# Shaping a minibinder against the ribonuclease P protein

A valine juts from the beginning of a helix in the target, a hydrophobic knob on a stretch otherwise rich in charged and polar side chains. The target is the protein component of ribonuclease P from Spirochaetaceae, and the binder is a 94-residue miniprotein.

Target sequence: MKENLTKNERLGKKSDLNRIFANGNTSKCYGAKILFLKSSLTYSRFAITIVRKFGNAVERNYTKRIFREFFRKQKFSIKESYDIVFVVYPGDFSYQNRLEQFNLLIKRANLVKSH

Starting binder: MMEVIFKNGKLKGVRFKSSSGVELELDAKEFVKAMLAGDEDEEEINKIFKGFTPKDMDEFLKELRKFFKTDEDGILYYKDENGNLIPVEDLLEQ

In silico complex, binder last:
């Protein structure tokens, strides 16, 4: 599958991540937290970070994949011009639990577009 | 449902079937490689679970946690019937 927009929308540079961790606004829920900071870009970027080694590689890979999917599917409803990092904690969370965490954090961060 | 397969006291593989009928079978080498993979192996892991729905993955991970544990140092353990943690490395053919 082509991922034309997700390539530009990923935060990969350590300096960008360090800046967000040092200066970003934070909100959290049970099982995850969000860091976010206004940027000068016309689109938003995101990253997912797993706090400490959790689970096996299958669980970590799957968790990263579903959070990227959540962002990709909702990006037109999320405010532009933000750098966004999700920090995910271990736990026996289902797919639906993780979707609820994602949605709750976006709402708490006031990142849902207004009409 | 997950089945952990032993032969002569050694791990031979893992078989899984979801409630929707999706199946997965890995020999011991494939299983360990998947469980201990690095981030650069992301696509290989994705291929193993091709066709799994989120429900299938929830079921697989729940079953996986019943029989296996990975500690903070990345060591993979098998959980026996008595709750003892046996390093999977000790269960592999030499």
């Amino acid at each position: 599958m082509k991922e034309n927009l997700t390539k530009n929308e990923r935060l990969g540079k350590k300096s960008d991540l360090n800046r967000i961790f040092a200066n970003g606004n934070t909100s959290k829920c049970y099982g995850a937290k969000i860091l976010f900071l206004k940027s000068s870009l016309t689109y938003s970027r995101f990253a997912i970070t797993i706090v400490r080694k959790f689970g096996n590689a299958v669980e970590r890979n799957y968790t990263k994949r579903i959070f990227r999917e959540f962002f990709r599917k909702q990006k037109f409803s999320i405010k532009e011009s933000y750098d966004i990092v999700f920090v995910v904690y271990p736990g026996d969370f289902s797919y639906q639990n993780r979707l609820e965490q994602f949605n709750l954090l976006i709402k708490r961060a006031n990142l849902v577009k207004s009409h | 449902m997950m089945e952990v397969i032993f032969k002569n006291g050694k791990l031979k593989g893992v078989r899984f079937k979801s409630s929707s009928g999706v199946e997965l079978e890995l020999d011991a080498k494939e299983f360990v490689k998947a469980m201990l993979a690095g981030d650069e192996d992301e696509e290989e892991i994705n291929k193993i679970f091709k066709g799994f729905t989120p429900k299938d993955m929830d079921e697989f991970l729940k079953e996986l946690r019943k029989f296996f544990k990975t500690d903070e140092d990345g060591i993979l353990y098998y959980k026996d019937e008595n709750g003892n943690l046996i390093p999977v490395e000790d269960l592999l053919e030499q």

Every structure and every verdict on binding here comes from computation, not measurement.

That valine is the target's Val58, and its helix continues through Asn61, Tyr62, Lys64, Arg65 and Arg68. The binder's first two helices and the loop between them meet this stretch, while its third helix also reaches the target's Asp92, Ser94 and Tyr95. Each variant is made from the best design so far and compared with it. All edited positions belong to the binder.

## Along the target's charged helix

The first variant changes leucine 36 to alanine, aspartate 39 to asparagine and leucine 61 to proline. The predicted consequence is greatly weakened binding. The variant cannot be placed reliably, so only the old contacts offer clues: Leu36 grazes the target's Ala57, Asp39 forms a salt bridge with its Lys64, and Leu61 rests against its Glu59. Proline may disrupt the third helix, and asparagine removes a charge, but neither can be singled out.

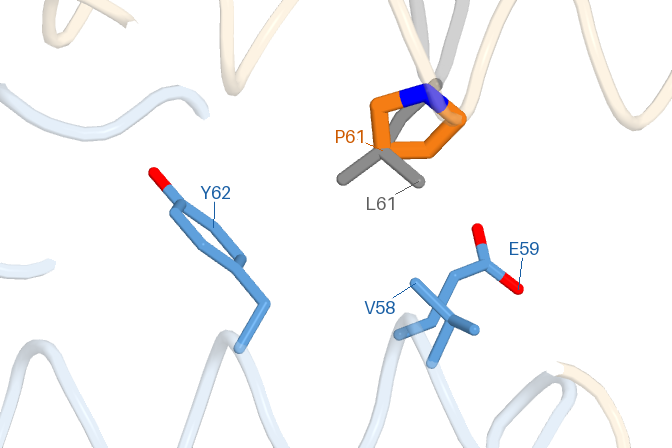
Leucine 61 to proline, with the old side chain in gray, the new one in orange and the target's Val58, Glu59 and Tyr62 in blue. Dashes in these pictures mark polar contacts in a single prediction; a bond that most other predictions lack is treated as absent in the text.

In the asparagine 46 to tyrosine variant, modelled binding is about as strong as in the starting design. This second-helix position gives up hydrogen bonds to the target's Asn61 and Arg65 and instead leans against that arginine. The trade appears even, and asparagine stays.

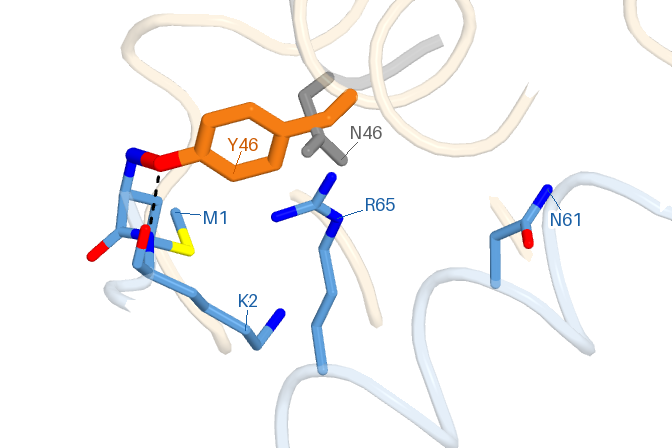
Asparagine 46 to tyrosine, beside the target's Asn61 and Arg65.

With asparagine 46 to aspartate, the binder is predicted to grip the target about the same. Aspartate keeps the hydrogen bond to the target's Asn61 and forms a salt bridge with its Arg65. The cost of drawing charges out of water may cancel their attraction, and the edit is not kept.

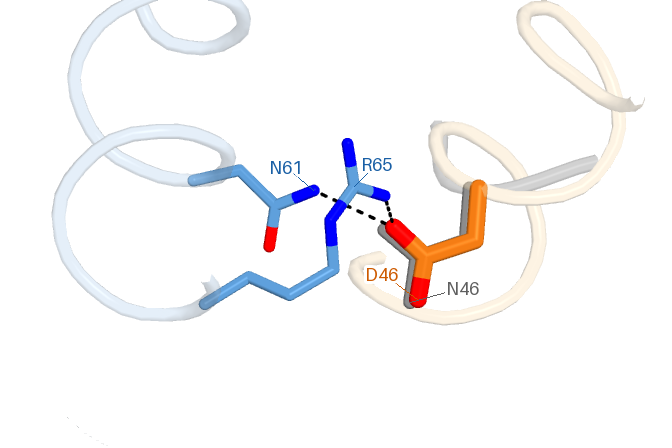
Asparagine 46 to aspartate, with the target's Asn61 and Arg65.

Changing aspartate 39 to tryptophan, asparagine 46 to tyrosine and phenylalanine 60 to isoleucine results in much weaker computed binding. No dependable arrangement of the complex emerges. Since the tyrosine is tolerated alone, suspicion falls on the other edits: tryptophan cannot form a salt bridge with the target's Lys64, and Phe60, which only skims the target's Val58, may support the binder's own fold.

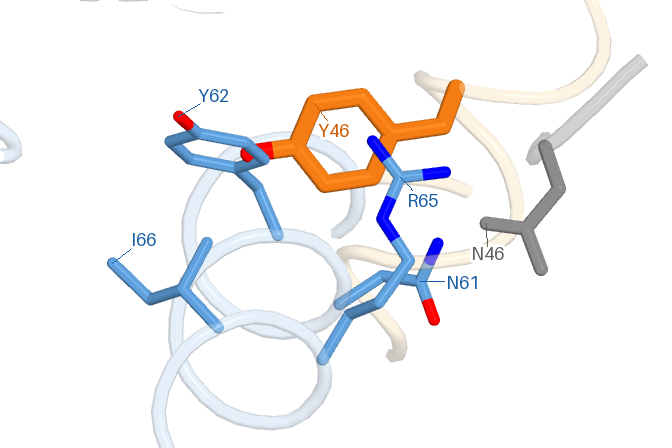
Asparagine 46 to tyrosine, with the variant overlaid on the earlier design's pose, near the target's Asn61, Tyr62, Arg65 and Ile66.

In the variant carrying only aspartate 39 to tryptophan, predicted binding is weaker than in the starting design. The new loop residue lies against the target's Lys64 and Arg68, but the salt bridge is gone, and the binder's Ile45 loses contact with the target's Ala57 and Val58. Bulk seems a poor substitute for negative charge beside these basic residues.

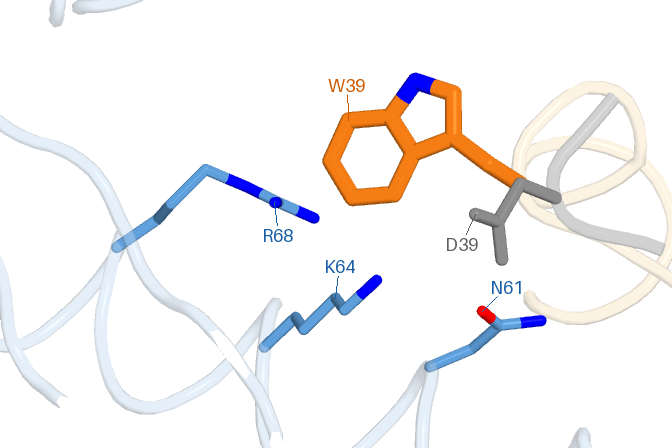
Aspartate 39 to tryptophan, with the target's Asn61, Lys64 and Arg68.

## The third helix and the target's tyrosines

With proline 54 to histidine, the binder is expected to grip the target better. Proline, on the third helix, touches just the target's Tyr95. Histidine keeps that contact, settles against the target's Tyr62, and hydrogen bonds to both Tyr62 and Glu69. A small ring with polar nitrogens plausibly suits a patch that mixes aromatic and acidic groups. This variant becomes the best design so far.

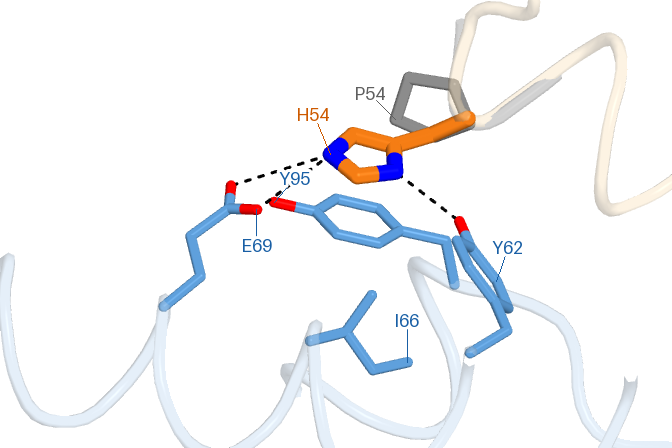
Proline 54 to histidine, among the target's Tyr62, Ile66, Glu69 and Tyr95.

The next variant changes alanine 34 to leucine, aspartate 39 to leucine and histidine 54 to tyrosine, and the modelled consequence is weakened binding. Leu34 reaches the target's Val58, but Leu39 hardly meets its Lys64. Tyr54 still touches both target tyrosines and bonds to Glu69, yet lacks the hydrogen bond to Tyr62. The lost polar contacts may outweigh the added hydrophobic one.

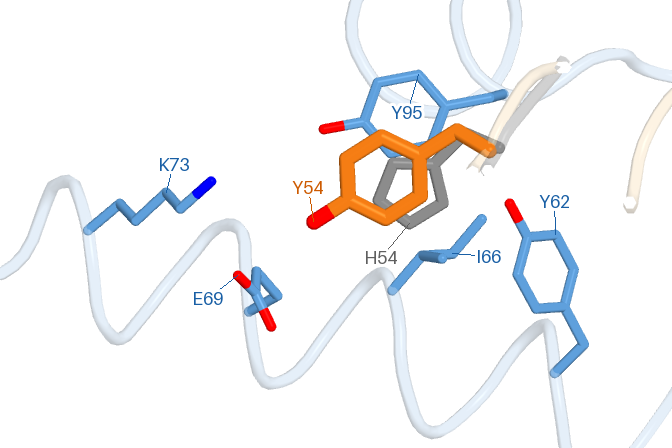
Histidine 54 to tyrosine, with the target's Tyr62, Ile66, Glu69, Lys73 and Tyr95.

## Around the target's Val58 and out to the rim

In the phenylalanine 49 to tryptophan variant, computed binding is far weaker than in the best design so far. Phenylalanine, on the second helix, sits against the target's Val58, whereas tryptophan finds no lasting contact. The binder's Met35 also lets go of the target's Asn56 and Ala57, and its Glu42 no longer rests on the target's Asn61, although its Ala37 gains a backbone hydrogen bond there. The larger ring probably fits badly and shifts its neighbours.

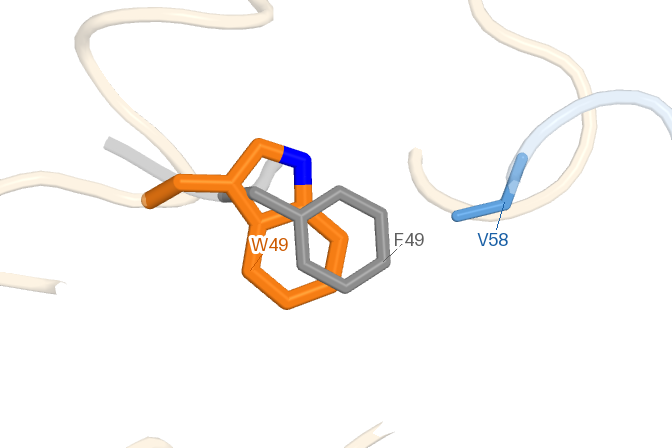
Phenylalanine 49 to tryptophan, beside the target's Val58.

With lysine 62 to arginine, the predicted grip is about the same. Neither side chain makes a persistent contact with the target from this third-helix position, and the charge is unchanged. Lysine stays.

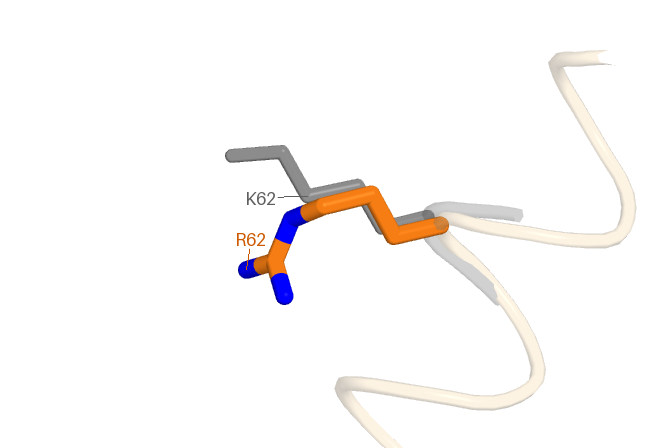
Lysine 62 to arginine, with no target residue near enough to draw.

Changing methionine 57 to tryptophan weakens modelled binding. Methionine, also on the third helix, lies against the target's Tyr62, and tryptophan touches its Val58 as well. However, the binder's Ile45 loses its contacts with the target's Ala57, Val58 and Asn61. The gain at the edited residue seems to cost more on the neighbouring helix, which is a reason to inspect the whole interface after any edit.

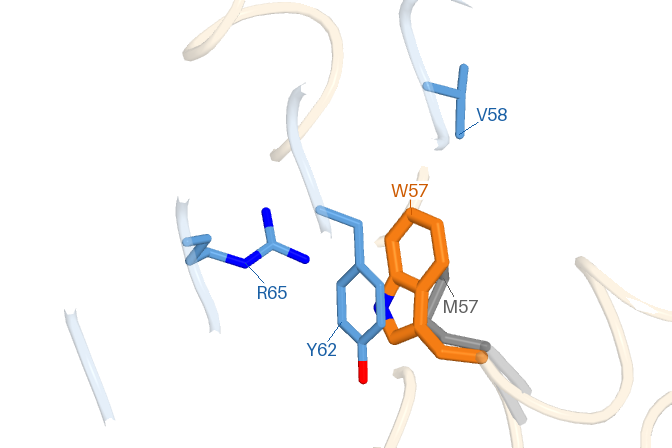
Methionine 57 to tryptophan, with the target's Val58, Tyr62 and Arg65.

In the variant combining methionine 35 to glutamine, aspartate 39 to isoleucine and phenylalanine 49 to valine, predicted binding is weaker than in the best design so far. Gln35 still touches the target's Asn56 and keeps the backbone hydrogen bond with its Ala57. But positions 35 and 49 both lose the target's Val58, and Ile39 cannot form the salt bridge. Any of these losses could contribute.

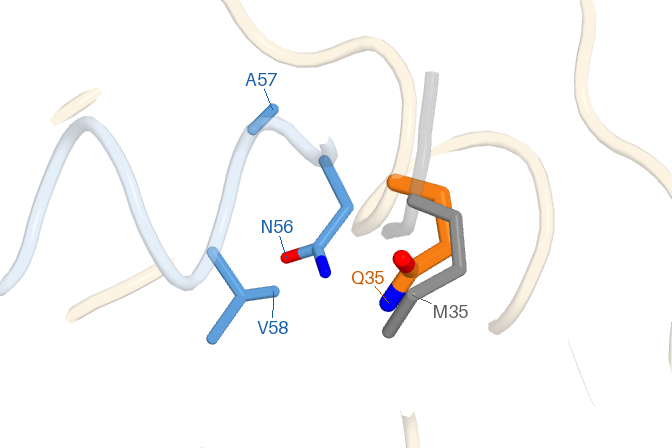
Methionine 35 to glutamine, next to the target's Asn56, Ala57 and Val58.

With leucine 36 to isoleucine, the binder is expected to hold the target about as well. Both side chains merely brush the target's Ala57 from the first helix, so the interface has little to gain or lose. Leucine is retained.

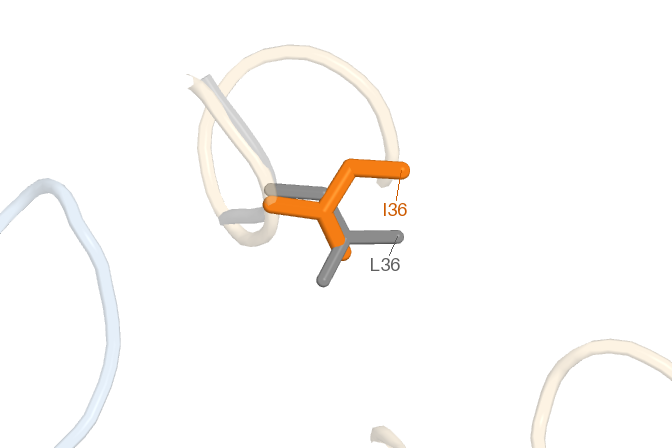
Leucine 36 to isoleucine, with no target residue within drawing range.

## Across the binder's helices and the adjoining strand

Another variant changes phenylalanine 49 to tyrosine, histidine 54 to phenylalanine and aspartate 71 to tryptophan. The computed consequence is sharply weakened binding. Tyr49 still meets the target's Val58, while Trp71, on a strand, loses a marginal contact with its Lys53. Phe54 nestles among the target's Tyr62, Ile66, Glu69 and Tyr95 and has a backbone hydrogen bond to Tyr62, but its ring cannot reproduce histidine's hydrogen bonds.

Elsewhere, the binder's Asp58 gains a hydrogen bond to the target's Tyr62, and the binder's Asn46 loses its bond to the target's Arg65. Missing polar contacts or an awkward hydroxyl at position 49 could be responsible, though the contacts do not clearly explain so large a drop.

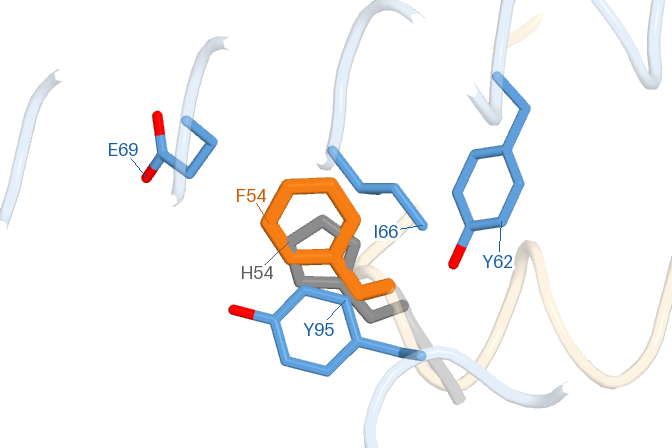
Histidine 54 to phenylalanine, among the target's Tyr62, Ile66, Glu69 and Tyr95.

In the variant with aspartate 39 to glutamate, asparagine 46 to lysine and methionine 57 to isoleucine, modelled binding is far weaker than in the best design so far. Glu39 preserves the salt bridge with the target's Lys64, and Ile57 still touches its Tyr62. Lys46 loses asparagine's hydrogen bonds, but so does the tolerated tyrosine. Likelier culprits are the new positive charge beside the target's Arg65, or the branched isoleucine, which suits a helix less well than methionine.

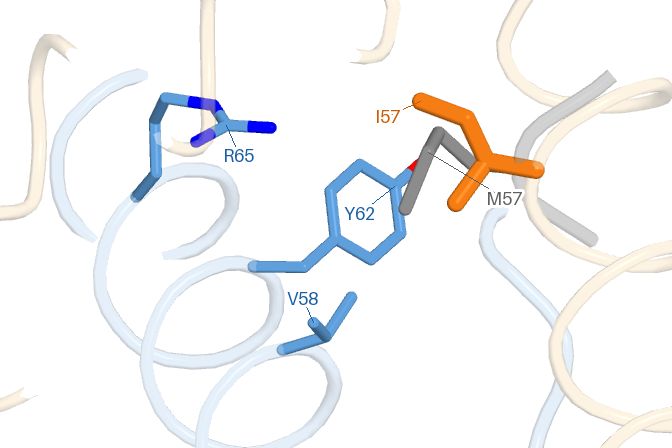
Methionine 57 to isoleucine, with the target's Val58, Tyr62 and Arg65.

With alanine 34 to isoleucine, phenylalanine 68 to alanine and threonine 70 to valine, the binder is predicted to grip the target better. Where alanine scarcely reaches the target, Ile34 presses against its Val58 and forms backbone-to-backbone hydrogen bonds with its Ala57 and Val58. On the strand, position 68 has no stable target contact before or after, and Val70 rests on the target's Gly55 as threonine does.

The interface also appears to resettle. The binder's Leu61, Lys62 and Glu72 gain contacts with the target's Val58, Asp92 and Lys53 respectively, while Met35 leaves the target's Val58 and Ile45 leaves its Asn61. Position 34 shows the clearest local change, but no edit is tested alone, and all three are carried forward.

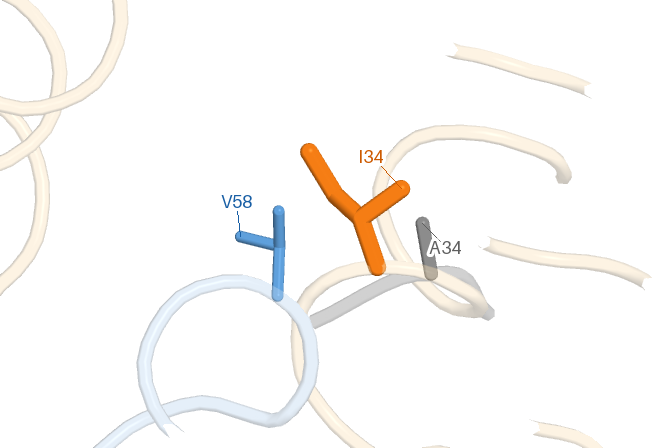
Alanine 34 to isoleucine, beside the target's Val58.

Changing asparagine 46 to serine, aspartate 58 to serine and arginine 65 to lysine greatly weakens computed binding. Ser46 keeps a hydrogen bond to the target's Asn61 but only leans on its Arg65. Ser58 loses aspartate's contacts with the target's Ser94 and Tyr95, including a hydrogen bond to the backbone. Lys65 still pairs with the target's Glu59, but neither it nor the binder's Lys62 now bridges to the target's Asp92. Together, the edits seem to loosen the third helix from this target loop.

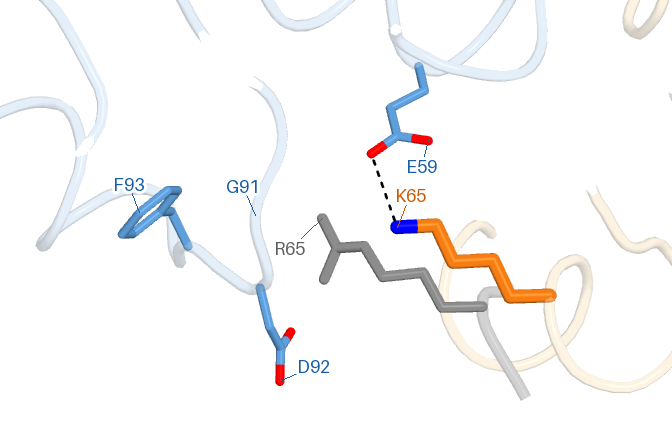
Arginine 65 to lysine, with the target's Glu59, Gly91, Asp92 and Phe93.

## The whole interface

The best design overall carries proline 54 to histidine, alanine 34 to isoleucine, phenylalanine 68 to alanine and threonine 70 to valine. Its predicted binding is far stronger than that of the starting design, and its interface is modelled with confidence.

Final binder: MMEVIFKNGKLKGVRFKSSSGVELELDAKEFVKIMLAGDEDEEEINKIFKGFTHKDMDEFLKELRKFAKVDEDGILYYKDENGNLIPVEDLLEQ

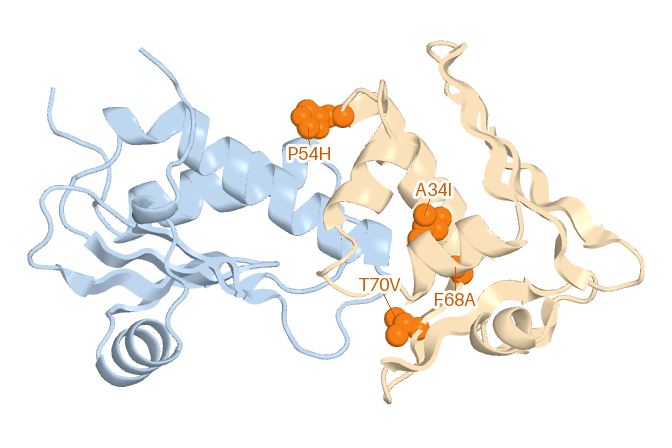
The final complex, with the target in pale blue, the binder in pale orange and the side chains that differ from the start as orange spheres.

The predictions favor a binder that surrounds the target's Val58 with well-fitted hydrophobic side chains, here Ile34, Ile45, Phe49 and Leu61, while the backbone at positions 34 and 35 hydrogen bonds to the start of the target's helix. Flexible Met57 suits the target's Tyr62. Histidine at position 54, the only edit shown to help on its own, offers both a ring and hydrogen bonds to the patch formed by the target's Tyr62, Glu69 and Tyr95.

Around this centre, the favored designs match charges. The binder's Asp39 and Glu42 face the target's Arg60, Lys64 and Arg68, its Lys62 and Arg65 face the acidic patch of Glu59 and Asp92, and its Asp58 holds the backbone of the target's Tyr95. Position 46 accepts asparagine, aspartate or tyrosine, and conservative swaps at 36 and 62 change little.

The predictions argue against tryptophan at 39, 49 or 57, where it costs contacts elsewhere. Less certainly, since the evidence comes from combined edits, they also discourage other uncharged residues at 39, proline at 61, a positive charge at 46, replacing histidine at 54 with a larger ring, and shortening the side chains at 58 and 65.